Scientist: The target is a bacterial Nif3-like dinuclear metal center hexameric protein, and the binder is an antibody Fv.

Target sequence: MSNVQQLLEQYVKAVRFPDVSGFEILELLDIRSSLALRESELDEAQQAQLEEADSLFLHHIPLLYERISTLGPLSELRRRAAVPCSHWWWYLEKLVLREPIKG

Starting design: VH: QVQLVQSGAEVKKPGSSVKVSCKASGYTKRFIYIHWVRQAPGQGLEWMGVILPLFGLTDYNQRFKGRVTITADESTSTAYMELSSLRSEDTAVYYCARSDSVSFNFPYWGQGTLVTVSS VL: DIVMTQTPLSLSVTPGQPASISCRSSRSLEDYSMLYSVHWYLQKPGQSPQLLIYKVSNRYIGVPDRFSGSGSGTDFTLKISRVEAEDVGVYYCSQATHTQVTFGQGTKLEIK

Where does the antibody sit?

Colleague: On a mostly helical site, with hydrophobic F23, L26, L71 and L77, acidic E24, E27 and D30, and R80 and A81. A loop adds F17 and V20. Bare residue names are the target's; antibody residues carry VH or VL and are numbered sequentially along each chain. Every structure and outcome here comes from computation, with no experiment behind it. Each mutant is compared with the baseline, the best design so far.

Scientist: How does VH L54W+F55Y with VL S33I+M34Q alter recognition?

Colleague: Recognition is predicted to improve, making this the baseline. VH W54 hydrogen-bonds to R80's backbone. VH Y55 keeps the phenylalanine's packing on L26, R80 and A81, loses L77, and bonds to R80 through its own backbone. VL I33 packs against F17, which the serine only grazed, while VL Q34 gives up the methionine's contact there. No single substitution can take the credit.

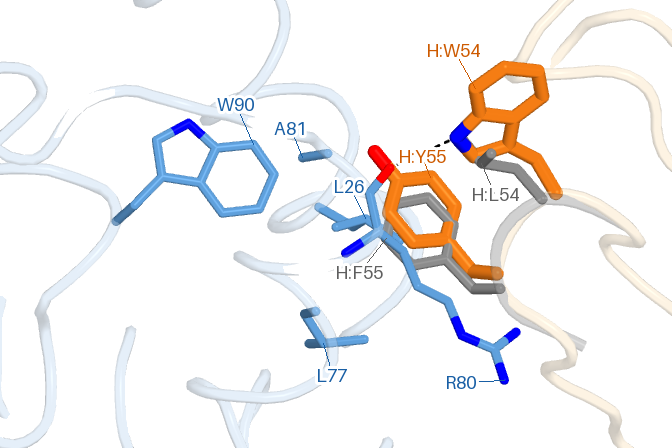
VH F55Y+L54W near L26, L77, R80 and A81, with old side chains gray, new ones orange and target residues blue. The close-ups each come from a single predicted structure, whose polar contacts are dashed; the text counts only contacts that most of the models share.

Scientist: What would you expect VH R30K+L52F+G56R with VL Y32F to do to binding strength?

Colleague: Probably weaken it greatly. No reliable pose emerges, so contacts cannot explain why. In the baseline, VH R30 forms a salt bridge with D30 and VH L52 rests on F23; either might be disturbed.

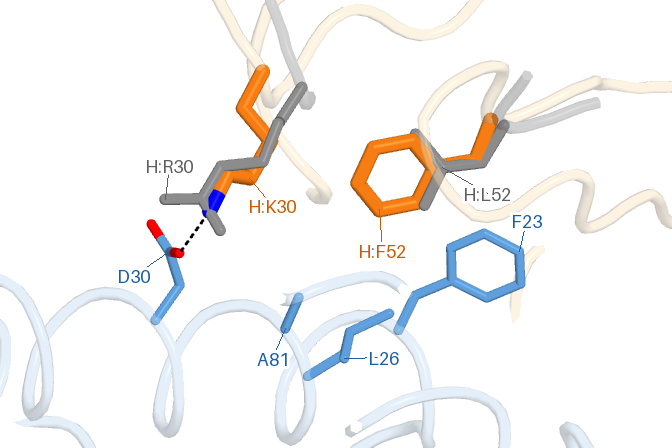
VH L52F+R30K with F23, L26, D30 and A81.

Scientist: Is VH Y33L+Y55L+L57I with VL Y32F stronger, weaker or unchanged?

Colleague: A weaker binder, by prediction. VH L33 still touches F23 but has no hydroxyl for the tyrosine's hydrogen bond to E27, and VH L52 loses F23. VH L55 and VH I57 preserve their predecessors' contacts, and VL F32 stays off the target, so I suspect the tyrosine's loss at VH 33.

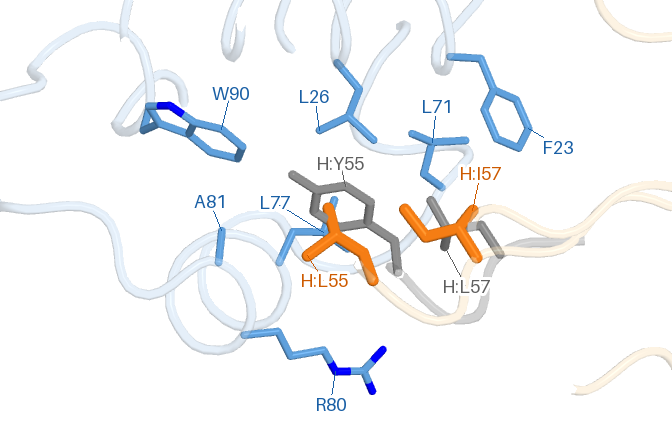
VH Y55L+L57I among F23, L26, L71, L77 and R80.

Scientist: How is recognition affected by VH Y33M+P53A with VL Y32M+I33V?

Colleague: It worsens in the model. VH M33 holds neither F23 nor E27, suggesting that a flexible chain substitutes poorly for a ring with a hydroxyl. VH A53 loses the proline's faint touch on R80. VL V33 keeps F17, which VL M32 just brushes.

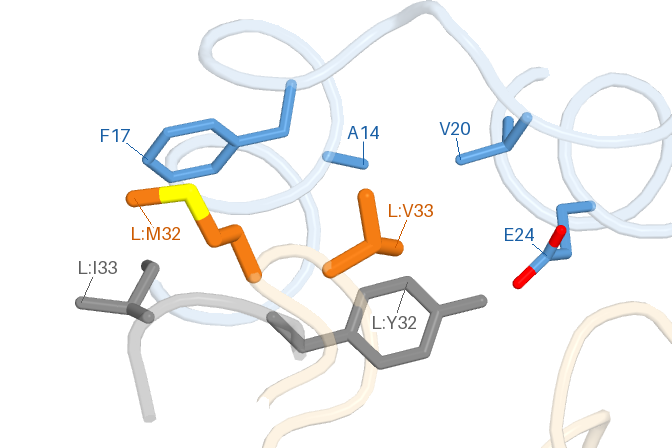
VL I33V+Y32M near F17, V20 and E24, with the old binder overlaid on the new pose.

Scientist: What should VH R30S+Y55F with VL D31Y+Y32V do to affinity?

Colleague: The prediction is that it falls. Serine at VH 30 is short and uncharged, and the D30 salt bridge disappears. Gains elsewhere apparently don't compensate: VH F55 reaches L77, VL Y31 removes a negative charge near E24 and bonds to S21's backbone, and both new VL residues pack on V20.

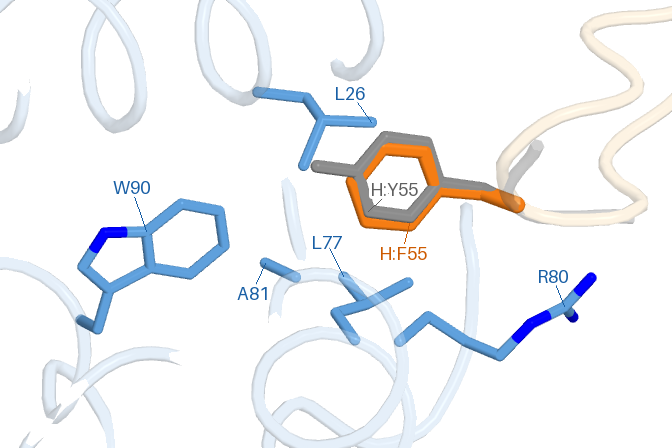
VH Y55F beside L26, L77, R80 and A81.

Scientist: How would you classify VH R30Y+D59S?

Colleague: As a weaker predicted binder. VH Y30 makes no lasting contact, while VH S59 skims F23 as the aspartate did. A new salt bridge appears between VH E74 and R80, but losing the one to D30 plausibly matters more.

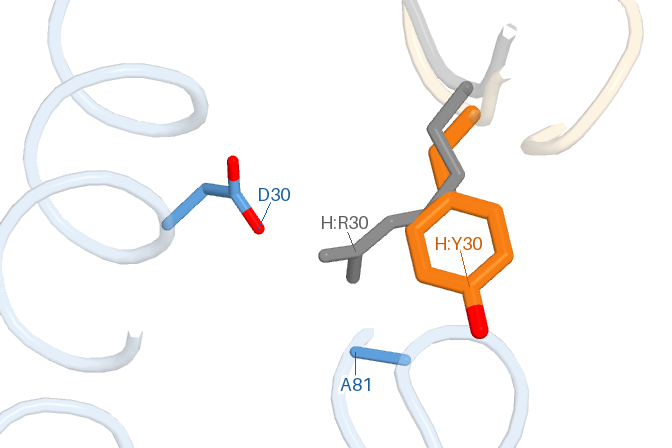
VH R30Y near D30 and A81.

Scientist: Does VH V102S change recognition?

Colleague: Predicted recognition improves, and this becomes the baseline. The valine in CDR-H3 lay against F23, E24 and E27. Serine keeps the first two and hydrogen-bonds to E27 through both side chain and backbone. This substitution comes alone, so it earns the credit, probably because a carboxylate is better served by a hydroxyl than by a methyl group.

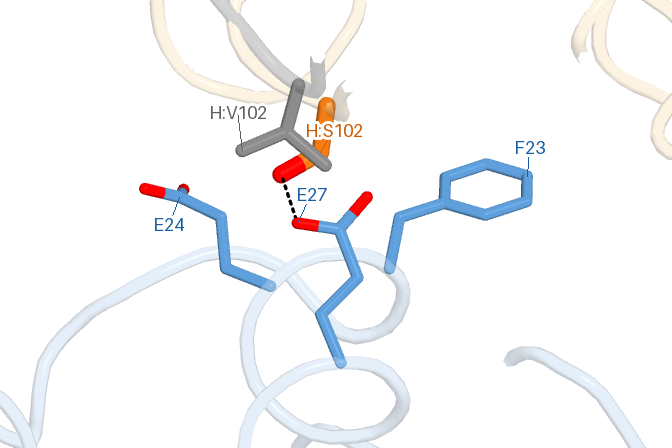
VH V102S with F23, E24 and E27.

Scientist: What do you expect of binding with VH L52F+L57V+S102G and VL Y32R?

Colleague: It probably weakens sharply. VH G102 retains only the backbone bond to E27, shedding the hydroxyl and the packing on F23 and E24. VH V57 falls short of L77. VH F52 adds L26 and VL R32 adds D19, yet extra contacts needn't mean a better fit. Both mutants carrying VH L52F fare very poorly, though neither isolates it.

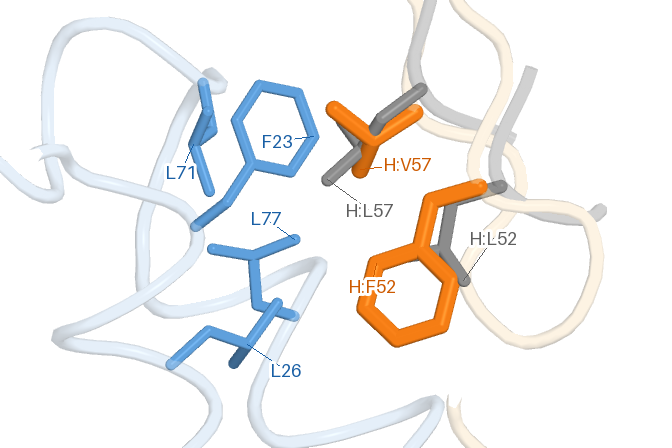
VH L57V+L52F among F23, L26, L71 and L77.

Scientist: Stronger, weaker or no change for VH Y33V+S102T?

Colleague: Much weaker, as modelled. VH T102 preserves both bonds to E27, but VH V33 reaches neither E27 nor F23, and the pose shifts. That points toward the missing tyrosine, although the threonine could contribute.

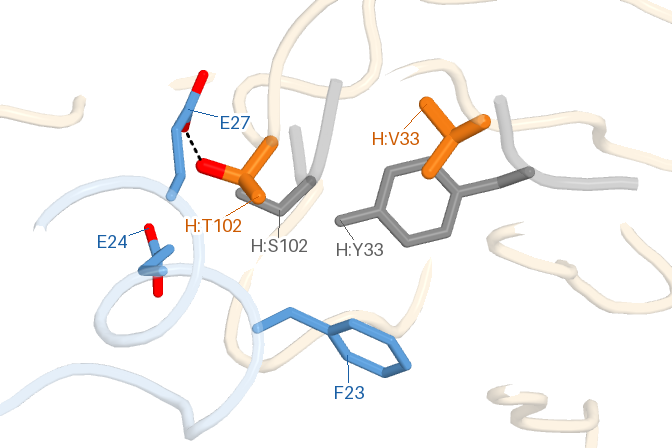
VH S102T+Y33V with F23, E24 and E27.

Scientist: What happens to recognition with VH P53L?

Colleague: It is predicted to worsen. The proline hardly meets R80 and the leucine has no stable contact, so contacts explain little. Proline restricts the backbone and may hold CDR-H2 in shape for its neighbours.

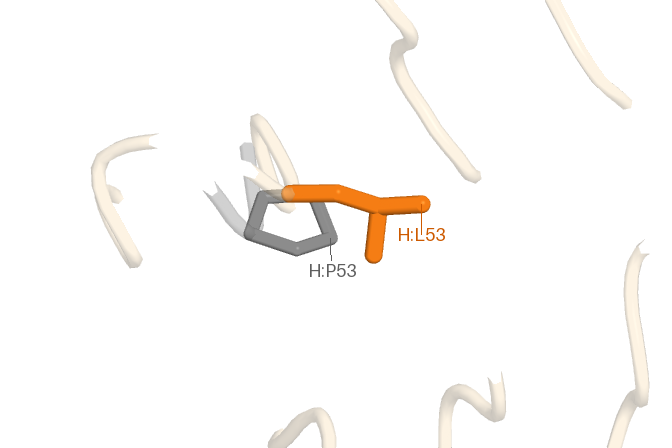
VH P53L, with no target residue close enough to draw.

Scientist: Would VH G56D+L57V affect binding strength?

Colleague: It is expected to strengthen binding, and both substitutions join the baseline. VH D56 puts a negative charge near R80, though it only grazes it. VH V57 keeps F23 and L71 while releasing L77, and VH V50, VH D59 and VH F104 now pack on F23. The smaller side chain may let the antibody settle around that ring, but the two effects aren't separated.

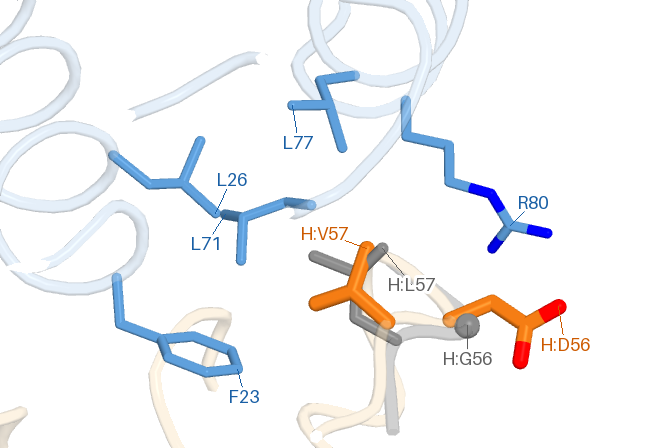
VH L57V+G56D near F23, L71, L77 and R80.

Scientist: Where does VL Y32S fall?

Colleague: Essentially no predicted change, so the baseline stays. The tyrosine only brushes F17, and the serine is similarly marginal at F17, V20 and E24. This ring seems dispensable.

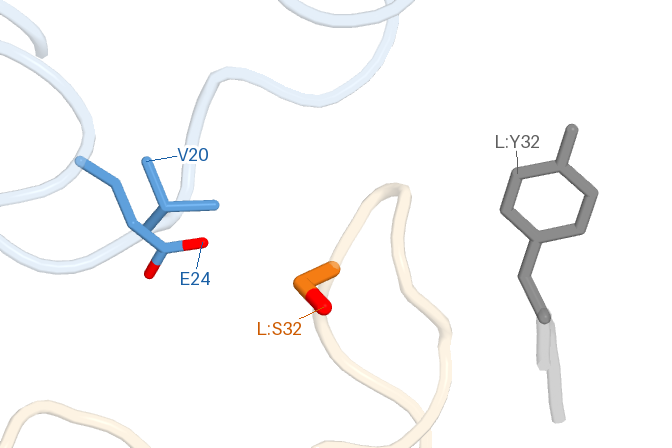
VL Y32S near V20 and E24, with the old binder overlaid on the new pose.

Scientist: How does recognition respond to VH Y55Q with VL H98P?

Colleague: It worsens markedly in the prediction. In this baseline VH Y55 lies across L26, L77, R80 and A81. Glutamine bonds to L77's backbone but abandons L26 and A81, perhaps being too polar and narrow for that patch. VL P98 loses the histidine's packing on V20, and proline could also distort CDR-L3.

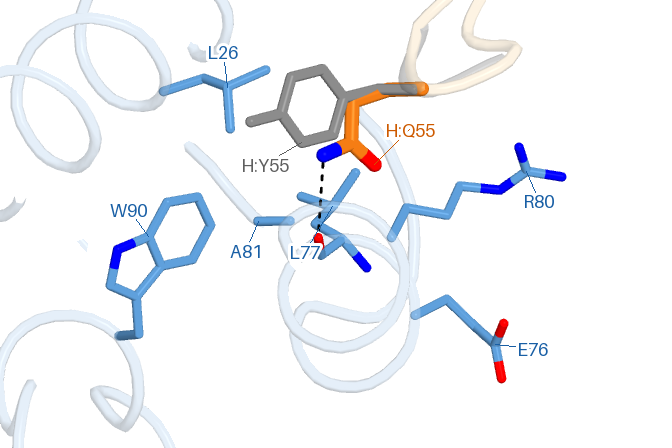
VH Y55Q beside L26, L77, R80 and A81.

Scientist: What might VL Y32S+H98N do to affinity?

Colleague: Probably next to nothing, and neither is kept. VL S32 now packs on F17 and bonds to its backbone, while VL N98 leaves V20. Either these offset each other or the V20 contact matters little, which would suggest the previous mutant suffers for another reason.

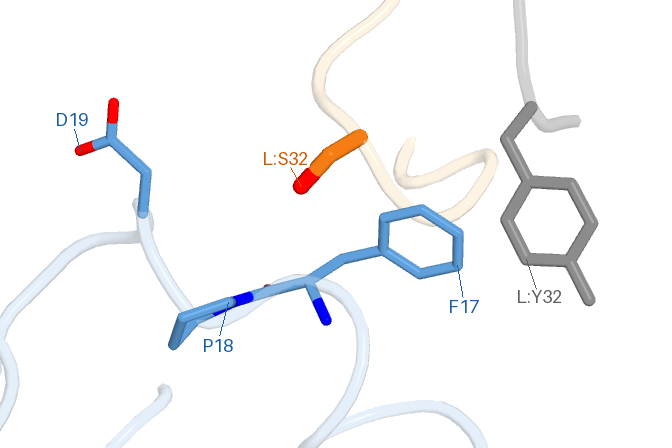
VL Y32S near F17, P18 and D19, with the old binder overlaid on the new pose.

Scientist: Which category fits VH Y33K+F104L?

Colleague: A far weaker predicted binder, without a trustworthy pose to interpret. Both original rings pack on F23. Lysine might seem a natural partner for E27, but I infer that charge cannot make up for removing those aromatic surfaces.

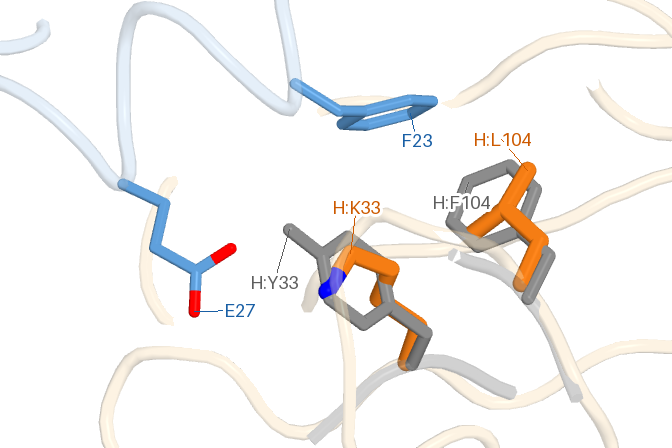
VH Y33K+F104L with F23 and E27.

Scientist: How well is the target recognised after VH R30I with VL Y32S+I33K+H98N?

Colleague: Less well, according to the model. VH I30 forfeits the D30 salt bridge and the arginine's hold on A81, and VH S102 loses its packing. VL K33 gains a salt bridge with E24, and VL S32 bonds to D19's backbone. Since VL Y32S+H98N is about neutral, suspicion falls on the other two, especially the arginine's removal.

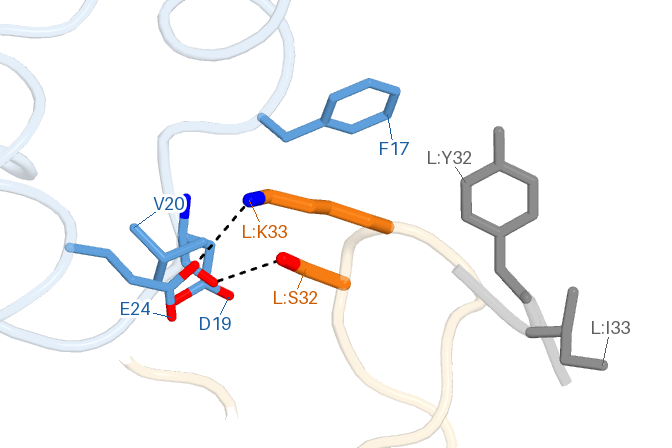
VL Y32S+I33K near F17, D19, V20 and E24, with the old binder overlaid on the new pose.

Scientist: And your expectation for binding with VH Y55D+S101N?

Colleague: It probably weakens. VH D55 keeps only L77 of the tyrosine's partners, and VH R30 loses its bonds to D30 and A81. VH N101, like the serine, scarcely touches E27. A short, charged side chain seems ill suited to this largely hydrophobic patch, even with R80 nearby.

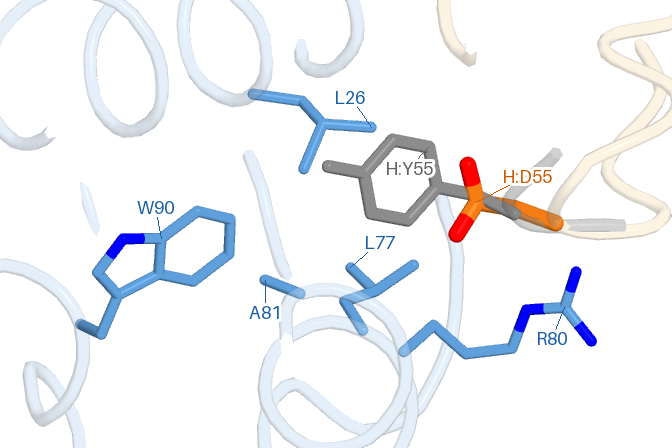
VH Y55D beside L26, L77, R80 and A81.

Scientist: Is VH F31A+P53L stronger, weaker or the same?

Colleague: Much weaker in the prediction. VH F31 covers L26, E27 and D30, and alanine reaches none of them. VH L53 again sits clear of the target. VH P53L alone costs less, so losing the ring probably adds to the damage, despite a new bond from VH Y55 to D30.

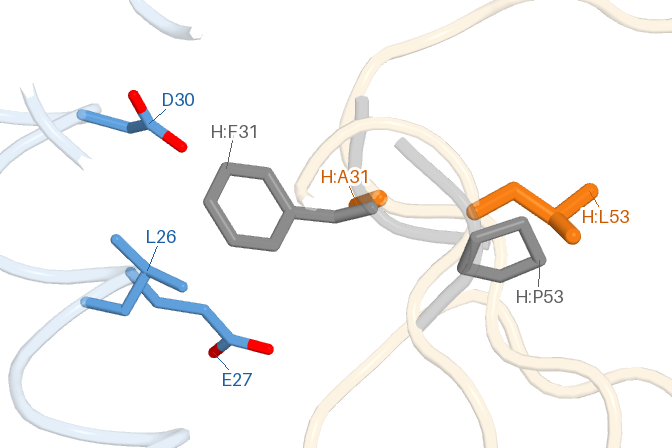
VH F31A+P53L with L26, E27 and D30.

Scientist: Which design comes out best overall?

Colleague: The one carrying VH L54W+F55Y+G56D+L57V+V102S and VL S33I+M34Q. Its predicted binding is far better than the starting design's, and its interface is modelled with confidence.

Final design: VH: QVQLVQSGAEVKKPGSSVKVSCKASGYTKRFIYIHWVRQAPGQGLEWMGVILPWYDVTDYNQRFKGRVTITADESTSTAYMELSSLRSEDTAVYYCARSDSSSFNFPYWGQGTLVTVSS VL: DIVMTQTPLSLSVTPGQPASISCRSSRSLEDYIQLYSVHWYLQKPGQSPQLLIYKVSNRYIGVPDRFSGSGSGTDFTLKISRVEAEDVGVYYCSQATHTQVTFGQGTKLEIK

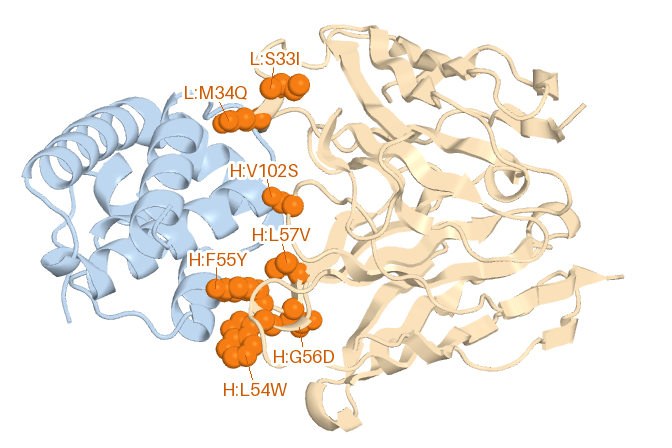
The final complex, with the target pale blue, the binder pale orange and side chains that differ from the start as orange spheres.

Scientist: What does this target want from a binder?

Colleague: The predictions favor an interface carried mainly by VH and centred on F23, which is surrounded by VH Y33 and VH F104, aliphatic side chains at VH 50, 52 and 57, and VL T99. They favor hydroxyls facing E27, from tyrosine at VH 33 and serine at VH 102, and arginine at VH 30 to pair with D30. Rings at VH 31 and 55 cover L26 and its neighbours, while VH W54 bonds to R80, with VH D56 nearby and proline retained at VH 53. VL 32 is more forgiving.

They argue against replacing VH Y33, VH R30 or VH P53, enlarging VH L52, stripping the side chain from VH 31 or 102, and putting glutamine or aspartate at VH 55. Most of those warnings rest on combined substitutions; only VH V102S and VH P53L show a gain or loss alone. New VL contacts with the F17 loop do not appear to repay the loss of these VH anchors.